Target, a YdaS family helix-turn-helix protein from Comamonadaceae: MNLKNYLFTKDKQGRIDFAASCGTTLGHLTNVANGYRAASVELAVLIEQQSGGEVTRQELFPDRYARMWPELGLGVPVSNHIS

Starting binder, an antibody Fv with heavy chain HC and light chain LC: VH: QVQLPESGPRLVKPSETLSLTCSVSGESVSNEYGFWTWIRQHPGKGLEWIGNIDGEGDTDYSPSLKTRLTISIDTSKNQFYLRLNSATAADTAVYYCARRREDDDDDDGDSTVMAVWGQGTTVTVSS VL: DIVMTQSPLSLPVTPGEPASISCRSSQSLDFGSVGSKLDWYLQKPGQSPQLLIYLASNRYSGVPDRFSGSGSGTYFTLKISRVEAEDVGVYYCMQLREGLSTFGQGTKVEIK

Folding the sequences together gives this model.
């Protein structure tokens, strides 16, 4: 799910609370969702974690994720072993 | 209805600071979505992006100007500002403020896009 | 630093004929499923610029349907299906990907 669609499953307070759980503000997170700002690596990991995997690092870095995390670009299994 | 009149001195002497104000009405300058923007246009030339500021005060600057450039916001006056230090004749231009926003707090739909430009103000840098 | 290159820079037209303007970027403007972060603006003589097209292909509110945008990646096109006298001015593409924005040089459209 892309970040923009994920945020708009929530009411405004839910979006504020999600942004805070990621260590950021709603304004910054929305600008990331619209492609006006890049997420940091740390923010991208927190978004994936706090969304329960609904928003992935691949979705947040569609052009660069394979270079940043080679295991994701080559079909290497990730995420589900964390639980 | 968002309106963005620019104001400031029309004549700036070389080496002085070029300072402009964008007065915002119809929306809070602290709105968390999108950017408040400065753009300029030299005589007979195209548009040049100067920089952005968001409602939280975070800025992005044109690399060619960033060593001389400060953009700031004043939420109590609902204004944002351009300061360009050490002005030269090459800074003579029409200066625009602009607003670009893609979303609204209360929308559950896509594509709430707003783009508004001020009328522009001419600044001449000359002895 | 994303460079935007427009072609042509000058476009004399006859009213009623089609017009086409291209814009190339030095890097991809695509942003996942959101689309391509590219705007088209028109600056009519003596006026401030106005938005025509956003996200490469969406017409802004109030823009006539004779204007259309297309493209993705590094190549984009603005088309006017039948040019009218009110369409004269300078057309700019602008990328707005990830904090830094860049205008193309502009394409001056004028009546022959």
């Amino acid at each position: 799910m892309n970040l923009k669609n994920y945020l708009f499953t929530k009411d405004k307070q839910g979006r504020i609370d999600f942004a805070a759980s990621c260590g950021t503000t709603l304004g910054h997170l929305t600008n990331v969702a619209n492609g006006y700002r890049a997420a940091s690596v740390e923010l991208a990991v927190l978004i994936e974690q706090q969304s329960g995997g609904e928003v992935t690092r691949q979705e947040l870095f569609p052009d660069r994720y394979a270079r940043m995390w080679p295991e994701l670009g080559l079909g290497v299994p990730v995420s589900n072993h964390i639980s | 209805q968002v309106q963005l009149p620019e104001s400031g001195p029309r004549l700036v002497k070389p080496s002085e600071t070029l300072s402009l104000t964008c007065s915002v009405s119809g929306e809070s300058v602290s709105n968390e979505y999108g950017f408040w923007t400065w753009i300029r246009q030299h005589p007979g030339k195209g548009l040049e992006w100067i920089g952005n500021i968001d409602g939280e005060g975070d800025t992005d600057y044109s690399p060619s100007l960033k060593t001389r450039l400060t953009i700031s916001i004043d939420t109590s006056k609902n204004q944002f500002y351009l300061r360009l230090n050490s002005a030269t004749a090459a800074d003579t231009a029409v200066y625009y403020c602009a607003r670009r926003r893609e979303d609204d707090d209360d929308d559950d739909g896509d594509s709430t896009v707003m783009a508004v430009w001020g009328q522009g103000t001419t600044v001449t840098v000359s002895s | 630093d994303i460079v935007m290159t427009q072609s042509p820079l000058s476009l004399p037209v006859t009213p009623g004929e089609p017009a086409s303007i291209s814009c190339r970027s030095s890097q991809s403007l695509d942003f996942g499923s959101v689309g391509s972060k590219l705007d088209w603006y028109l600056q009519k003589p003596g006026q401030s610029p106005q938005l025509l097209i956003y996200l490469a292909s969406n017409r802004y509110s109030g823009v006539p349907d004779r204007f259309s945008g297309s493209g993705s990646g590094t190549y984009f096109t603005l088309k006017i299906s039948r040019v009218e006298a009110e369409d004269v001015g300078v057309y700019y593409c602008m990328q707005l990907r990830e904090g830094l924005s860049t205008f193309g040089q502009g394409t001056k459209v004028e009546i022959k």

Residues were numbered sequentially along each chain; HC and LC mark the binder's residues, and all others named here belong to the target. The site joined two helical stretches, one containing K4, F8, K12 and R15 and the other running from L26 to N34, with the loop G35 to A38 that follows. It was rich in positive charge, with Y36 exposed among the basic residues. In the starting model, HC D54 and HC D60 (CDR-H2) formed salt bridges with R37, HC D103 and HC D105 (CDR-H3) did so with K4 and K12, and HC R100 and HC E102 met Y36. CDR-L1 and CDR-L3 covered N34 to A38, and LC R97 paired with D63. All structures and outcomes below are computed: a structure prediction model's score for the interface, not a laboratory assay, decided how each mutant was ranked.

The first mutant carried S to T at position 111 of HC (CDR-H3), F to L at position 31 of LC (CDR-L1) and E to Q at position 98 of LC (CDR-L3). It ranked far lower than the starting design, which remained the running best. Before the change, LC F31 lay against N34 and G35, LC E98 formed a salt bridge with R64, and HC S111 only grazed K4. The mutant's placement on the target was too uncertain to read any new contacts, so the cause stayed open.

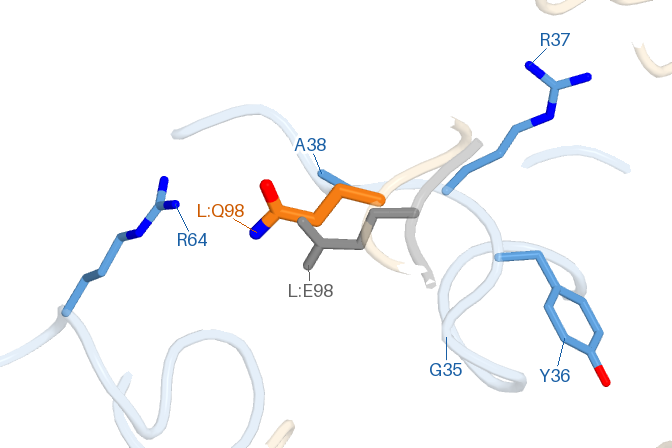
LC E98Q near target G35, Y36, R37, A38 and R64, with the old side chain in gray, the new one in orange and the target's residues in blue. Here and below, any dashes link polar atoms that lie close in one sampled model; the discussion ignores those that don't recur across predictions.

The next mutant combined E to D at position 32 of HC (CDR-H1), G to A at position 32 of LC (CDR-L1) and E to Q at position 98 of LC. It was predicted to be beneficial and became the running best. HC E32 had rested on G27; HC D32 kept that contact and added a hydrogen bond to T25 and a backbone one to N31. LC A32 gained contact with N2. LC Q98 gave up the R64 salt bridge but kept its backbone pairing with G35. The shorter acid may have suited this helix end better, though the three substitutions were not separated.

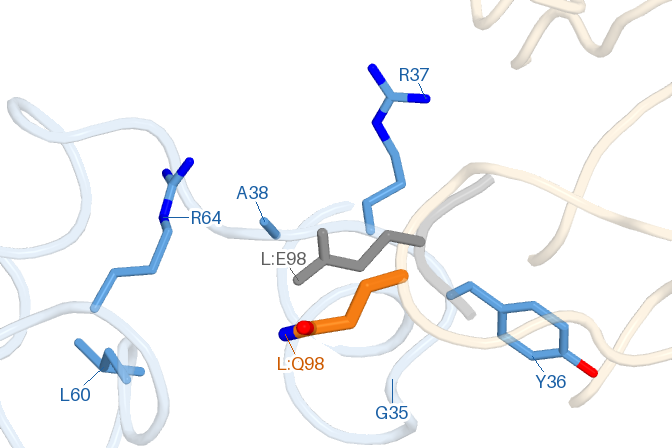
LC E98Q near target G35, Y36, R37, A38, L60 and R64.

From that design, R to Y at position 100 of HC (CDR-H3) was paired with R to K at position 97 of LC (CDR-L3). The pair was computed to be unfavorable, and the running best stood. LC K97 preserved the salt bridge with D63, as expected of a like charge. HC Y100, however, only brushed Y36, where HC R100 had made a hydrogen bond and close contact. Nearby, HC E102 lost Y36 and HC D104 lost its salt bridge with K4, losses that probably outweighed new contacts elsewhere.

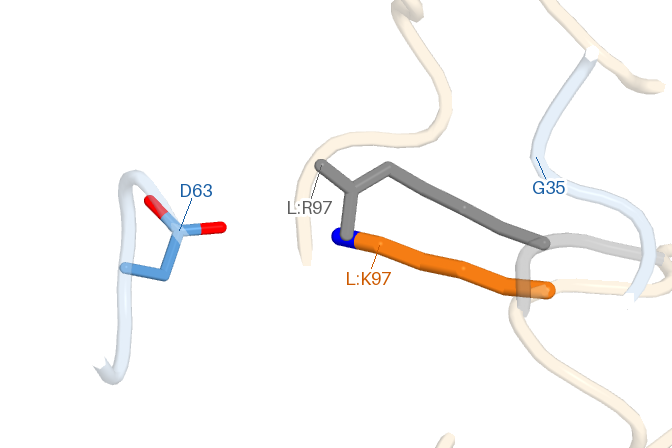
LC R97K near target G35 and D63.

R to Y at position 100 of HC was then tried with V to A at position 34 of LC (CDR-L1). This mutant ranked far lower, and the running best was kept. HC R100 had engaged Y36, and LC V34 had sat against N34. The model could not settle on a placement for the new complex, so its contacts neither explain the drop nor assign it to either substitution.

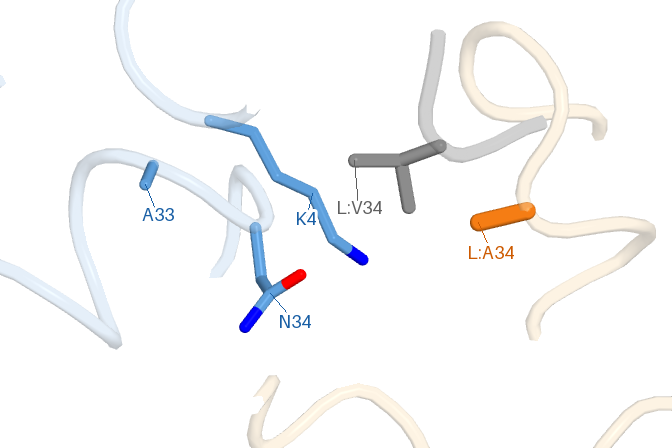
LC V34A near target K4, A33 and N34.

Another pair joined E to I at position 102 of HC (CDR-H3) with R to K at position 97 of LC. It was predicted to be deleterious, leaving the running best unchanged. HC I102 replaced a hydrogen bond to Y36 with nonpolar contact against N31 and Y36. This time LC K97 lost D63 and merely skimmed G35, while HC D104 let go of both K4 and F8. The loss of charge pairing at two places is a likely reason, but the two substitutions cannot be told apart.

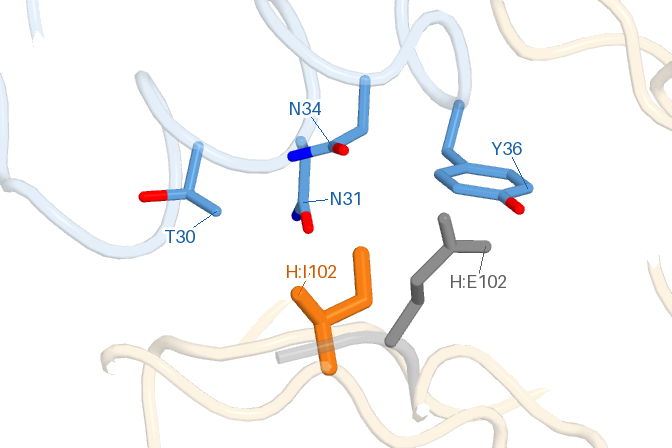
HC E102I near target T30, N31, N34 and Y36.

The next mutant placed R to Y at position 100 and E to I at position 102 together in HC. It ranked higher and became the running best. Two charged side chains that had hydrogen-bonded to Y36 gave way to an aromatic and an aliphatic one, both resting against that same tyrosine. HC S111 also gained a hydrogen bond to N34, and LC K37 one to Y36. Less polar side chains plausibly suit the aromatic face of Y36, and here the two worked as a pair.

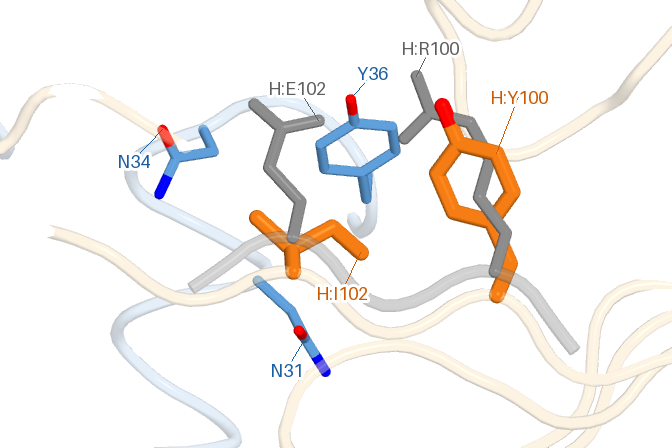
HC R100Y and HC E102I near target N31, N34 and Y36.

Y to S at position 100 of HC was next combined with D to E at position 106 of HC (CDR-H3). The mutant was computed to be strongly unfavorable, and the running best held. HC Y100 had covered Y36, and HC D106 had formed salt bridges with K12 and R15; neither replacement kept a steady contact with the target. HC D32 also lost its bonds to T25 and N31. Serine is too small to replace the tyrosine's contact, but the glutamate kept its charge, so the wider shift is not explained by charge alone.

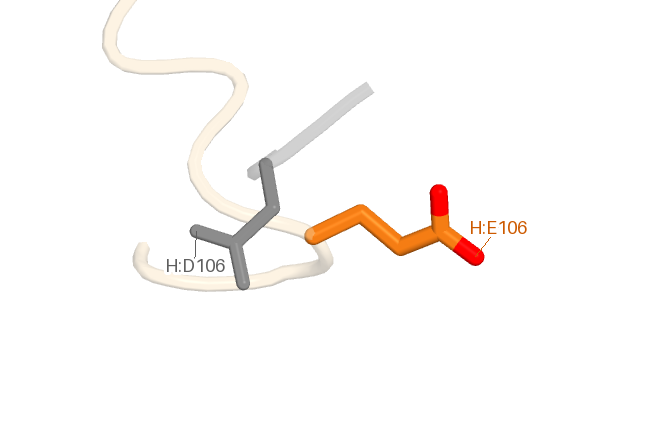
HC D106E, with the old binder laid onto the new pose; no target residue is close enough to be drawn.

A triple mutant in CDR-H3 of HC had Y to F at position 100, G to R at position 109 and S to G at position 111. It ranked far lower, so the running best carried over. HC G109 had made a backbone hydrogen bond to K4, and HC S111 had bonded to K4 and N34. HC R109 and HC G111 retained only glancing contacts, and HC F100 had none that lasted. Bringing a positive arginine toward K4 probably hurt, although three substitutions changed at once.

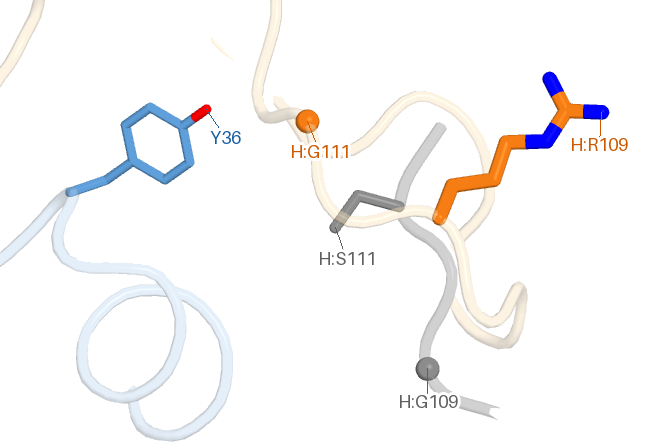
HC G109R and HC S111G near target Y36, with the old binder laid onto the new pose.

G to N at position 34 of HC (CDR-H1) was then joined with S to Y at position 33 of LC (CDR-L1). The result was predicted to be highly deleterious, and the running best stayed in place. HC G34 had offered a backbone hydrogen bond to N31, and LC S33 had bonded to N2 and N5. Both substitutions added bulk at close-fitting points, a possible cause, but the mutant's placement was too uncertain to confirm it.

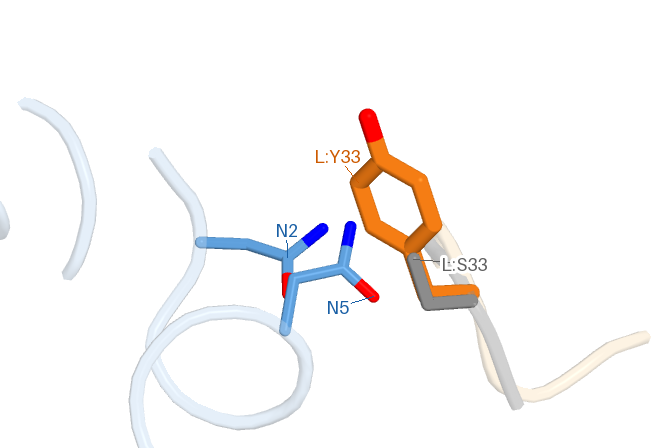
LC S33Y near target N2 and N5, with the mutant laid onto the earlier design's pose.

Three LC substitutions followed: A to L at position 32 (CDR-L1), and L to F at position 96 and G to L at position 99 (CDR-L3). The mutant ranked far lower than the running best, which was retained. The new side chains did touch the target: LC L32 reached N2, and LC F96 stayed on Y36. Yet HC G109 and HC S111 lost their hydrogen bonds to K4. Added bulk in LC may have shifted the binder, an inference that covers the three together.

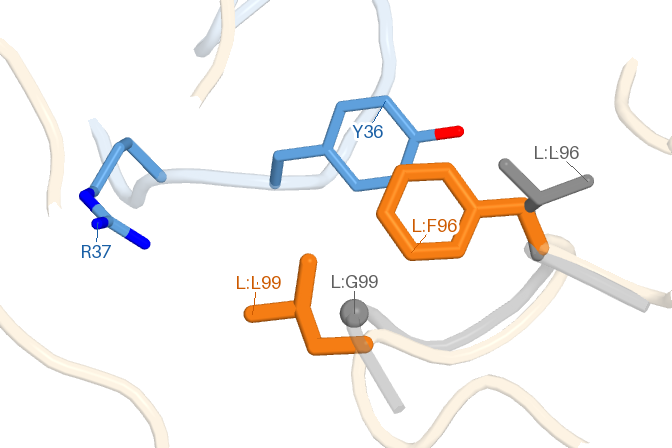
LC L96F and LC G99L near target Y36 and R37, with the old binder laid onto the new pose.

D to S at position 60 of HC (CDR-H2) was tested alongside Y to F at position 100 of HC. The effect was predicted to be neutral, and the running best was not replaced. HC D60 had held R37 by a salt bridge; HC S60 still reached it with a hydrogen bond, and HC F35 newly lay against R37. HC F100 lost steady contact with Y36. The surviving polar contact with R37 may have softened the loss of charge.

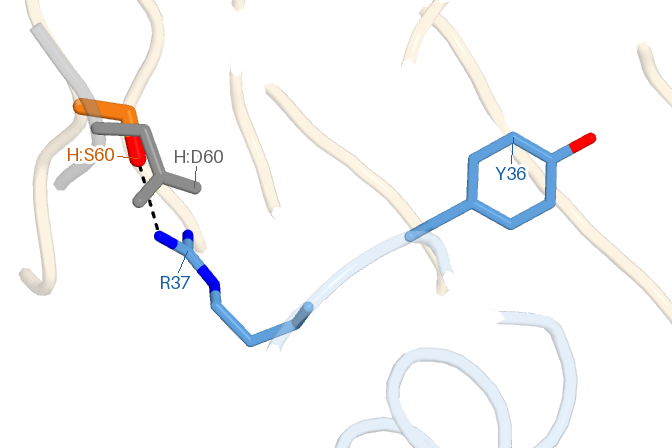
HC D60S near target Y36 and R37.

The following mutant carried D to Y at position 104 and D to P at position 108, both in CDR-H3 of HC. It was computed to be very unfavorable, and the running best persisted. HC D104 had paired with K4, touched F8 and bonded to N34; HC Y104 kept N34 and moved against T30, but could not replace the salt bridge. HC P108 gained contact with F8. Losing a negative charge beside K4 likely mattered, though the proline's share is unknown.

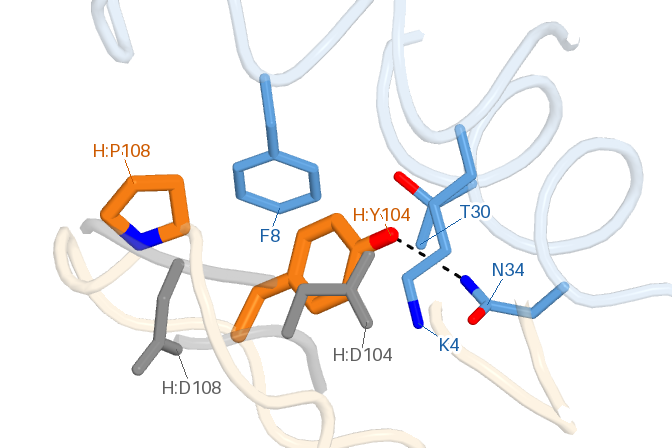
HC D104Y and HC D108P near target K4, F8, T30 and N34.

D to E at position 32 of HC was next paired with I to Q at position 102 of HC. This mutant ranked lower, and the running best was unchanged. HC E32 found other bonds, to G27 and H28, but the backbone bonds to N31 from HC D32 and HC G34 were gone. HC Q102 gave up the contact of HC I102 with Y36 for faint touches on G27, T30 and N31. A polar side chain probably made a poorer partner for the tyrosine.

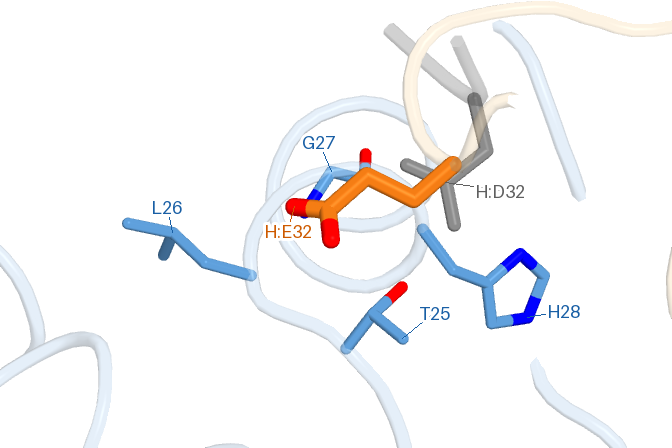
HC D32E near target T25, L26, G27 and H28.

Two neighboring LC substitutions came next, S to G at position 33 and V to A at position 34 (CDR-L1). The pair was predicted to be beneficial and became the running best. LC S33 had bonded to N2 and N5, whereas LC G33 only skirted them and K4. LC A34 still rested on N34, as the valine had. LC A32 regained N2, and HC D54 added a hydrogen bond to H28. Smaller side chains may have allowed a closer fit, but the contacts do not fully account for the gain.

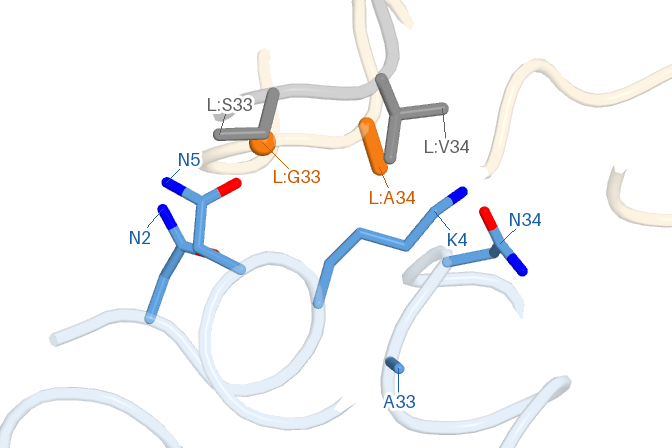
LC S33G and LC V34A near target N2, K4, N5, A33 and N34.

D to Q at position 107 and S to T at position 111, both in CDR-H3 of HC, were then introduced together. They ranked about level with the running best, which was kept. HC Q107, like the aspartate before it, scarcely met F8. HC T111 retained the hydrogen bonds to K4 and N34, consistent with the hydroxyl group that serine and threonine share.

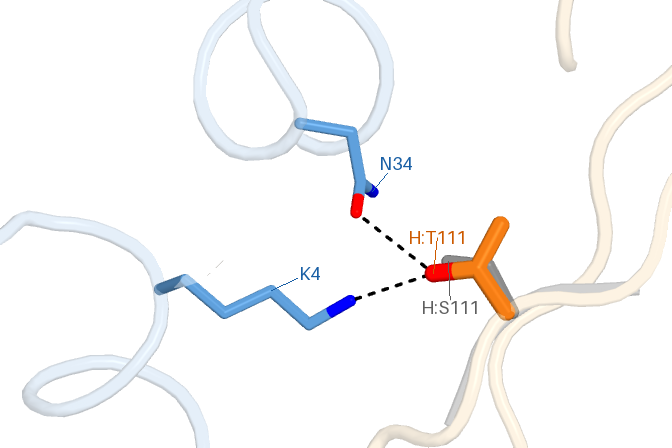
HC S111T near target K4 and N34.

The overall best was therefore the mutant with LC S33G and LC V34A, which also carried HC E32D, R100Y and E102I and LC G32A and E98Q. It was predicted to rank far above the starting design: VH: QVQLPESGPRLVKPSETLSLTCSVSGESVSNDYGFWTWIRQHPGKGLEWIGNIDGEGDTDYSPSLKTRLTISIDTSKNQFYLRLNSATAADTAVYYCARYRIDDDDDDGDSTVMAVWGQGTTVTVSS VL: DIVMTQSPLSLPVTPGEPASISCRSSQSLDFAGAGSKLDWYLQKPGQSPQLLIYLASNRYSGVPDRFSGSGSGTYFTLKISRVEAEDVGVYYCMQLRQGLSTFGQGTKVEIK

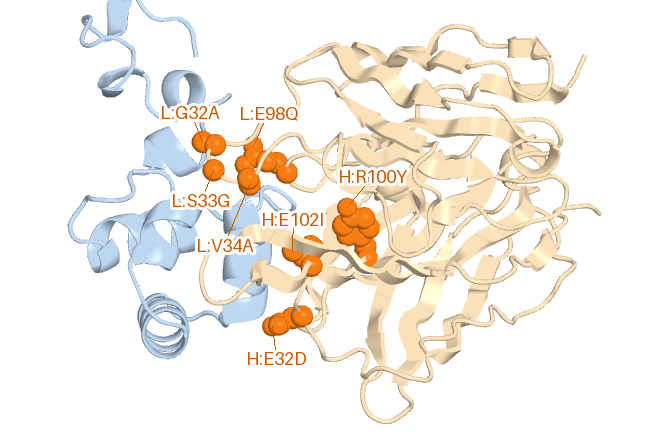
The whole final complex, with the target in pale blue, the binder in pale orange and the side chains that differ from the start as orange spheres.

The predictions favored a binder that set acids against this target's basic residues and less polar side chains against Y36. HC D104 served K4, HC D106 served R15, and HC D54 and HC D60 served R37; of these, only position 60 was seen to tolerate a neutral polar residue. At Y36, tyrosine at HC 100 and isoleucine at HC 102 succeeded together, while each had fared worse with other partners. Phenylalanine at HC 100 passed in one neutral pair. Aspartate at HC 32 suited T25, G27 and N31, though never in isolation. HC 111 favored a small hydroxyl side chain for K4 and N34, and HC G34 and HC G109 were best left as glycine. In LC, small residues at 32 to 34 were favored, arginine at 97 was the safer partner for D63, and glutamine at 98 was acceptable in the right background. The patterns to avoid were bulk in CDR-L1 or at LC 99, positive charge near K4, and loss of the CDR-H3 acids. Most of these substitutions were tested in combination, so each lesson remains a computed tendency.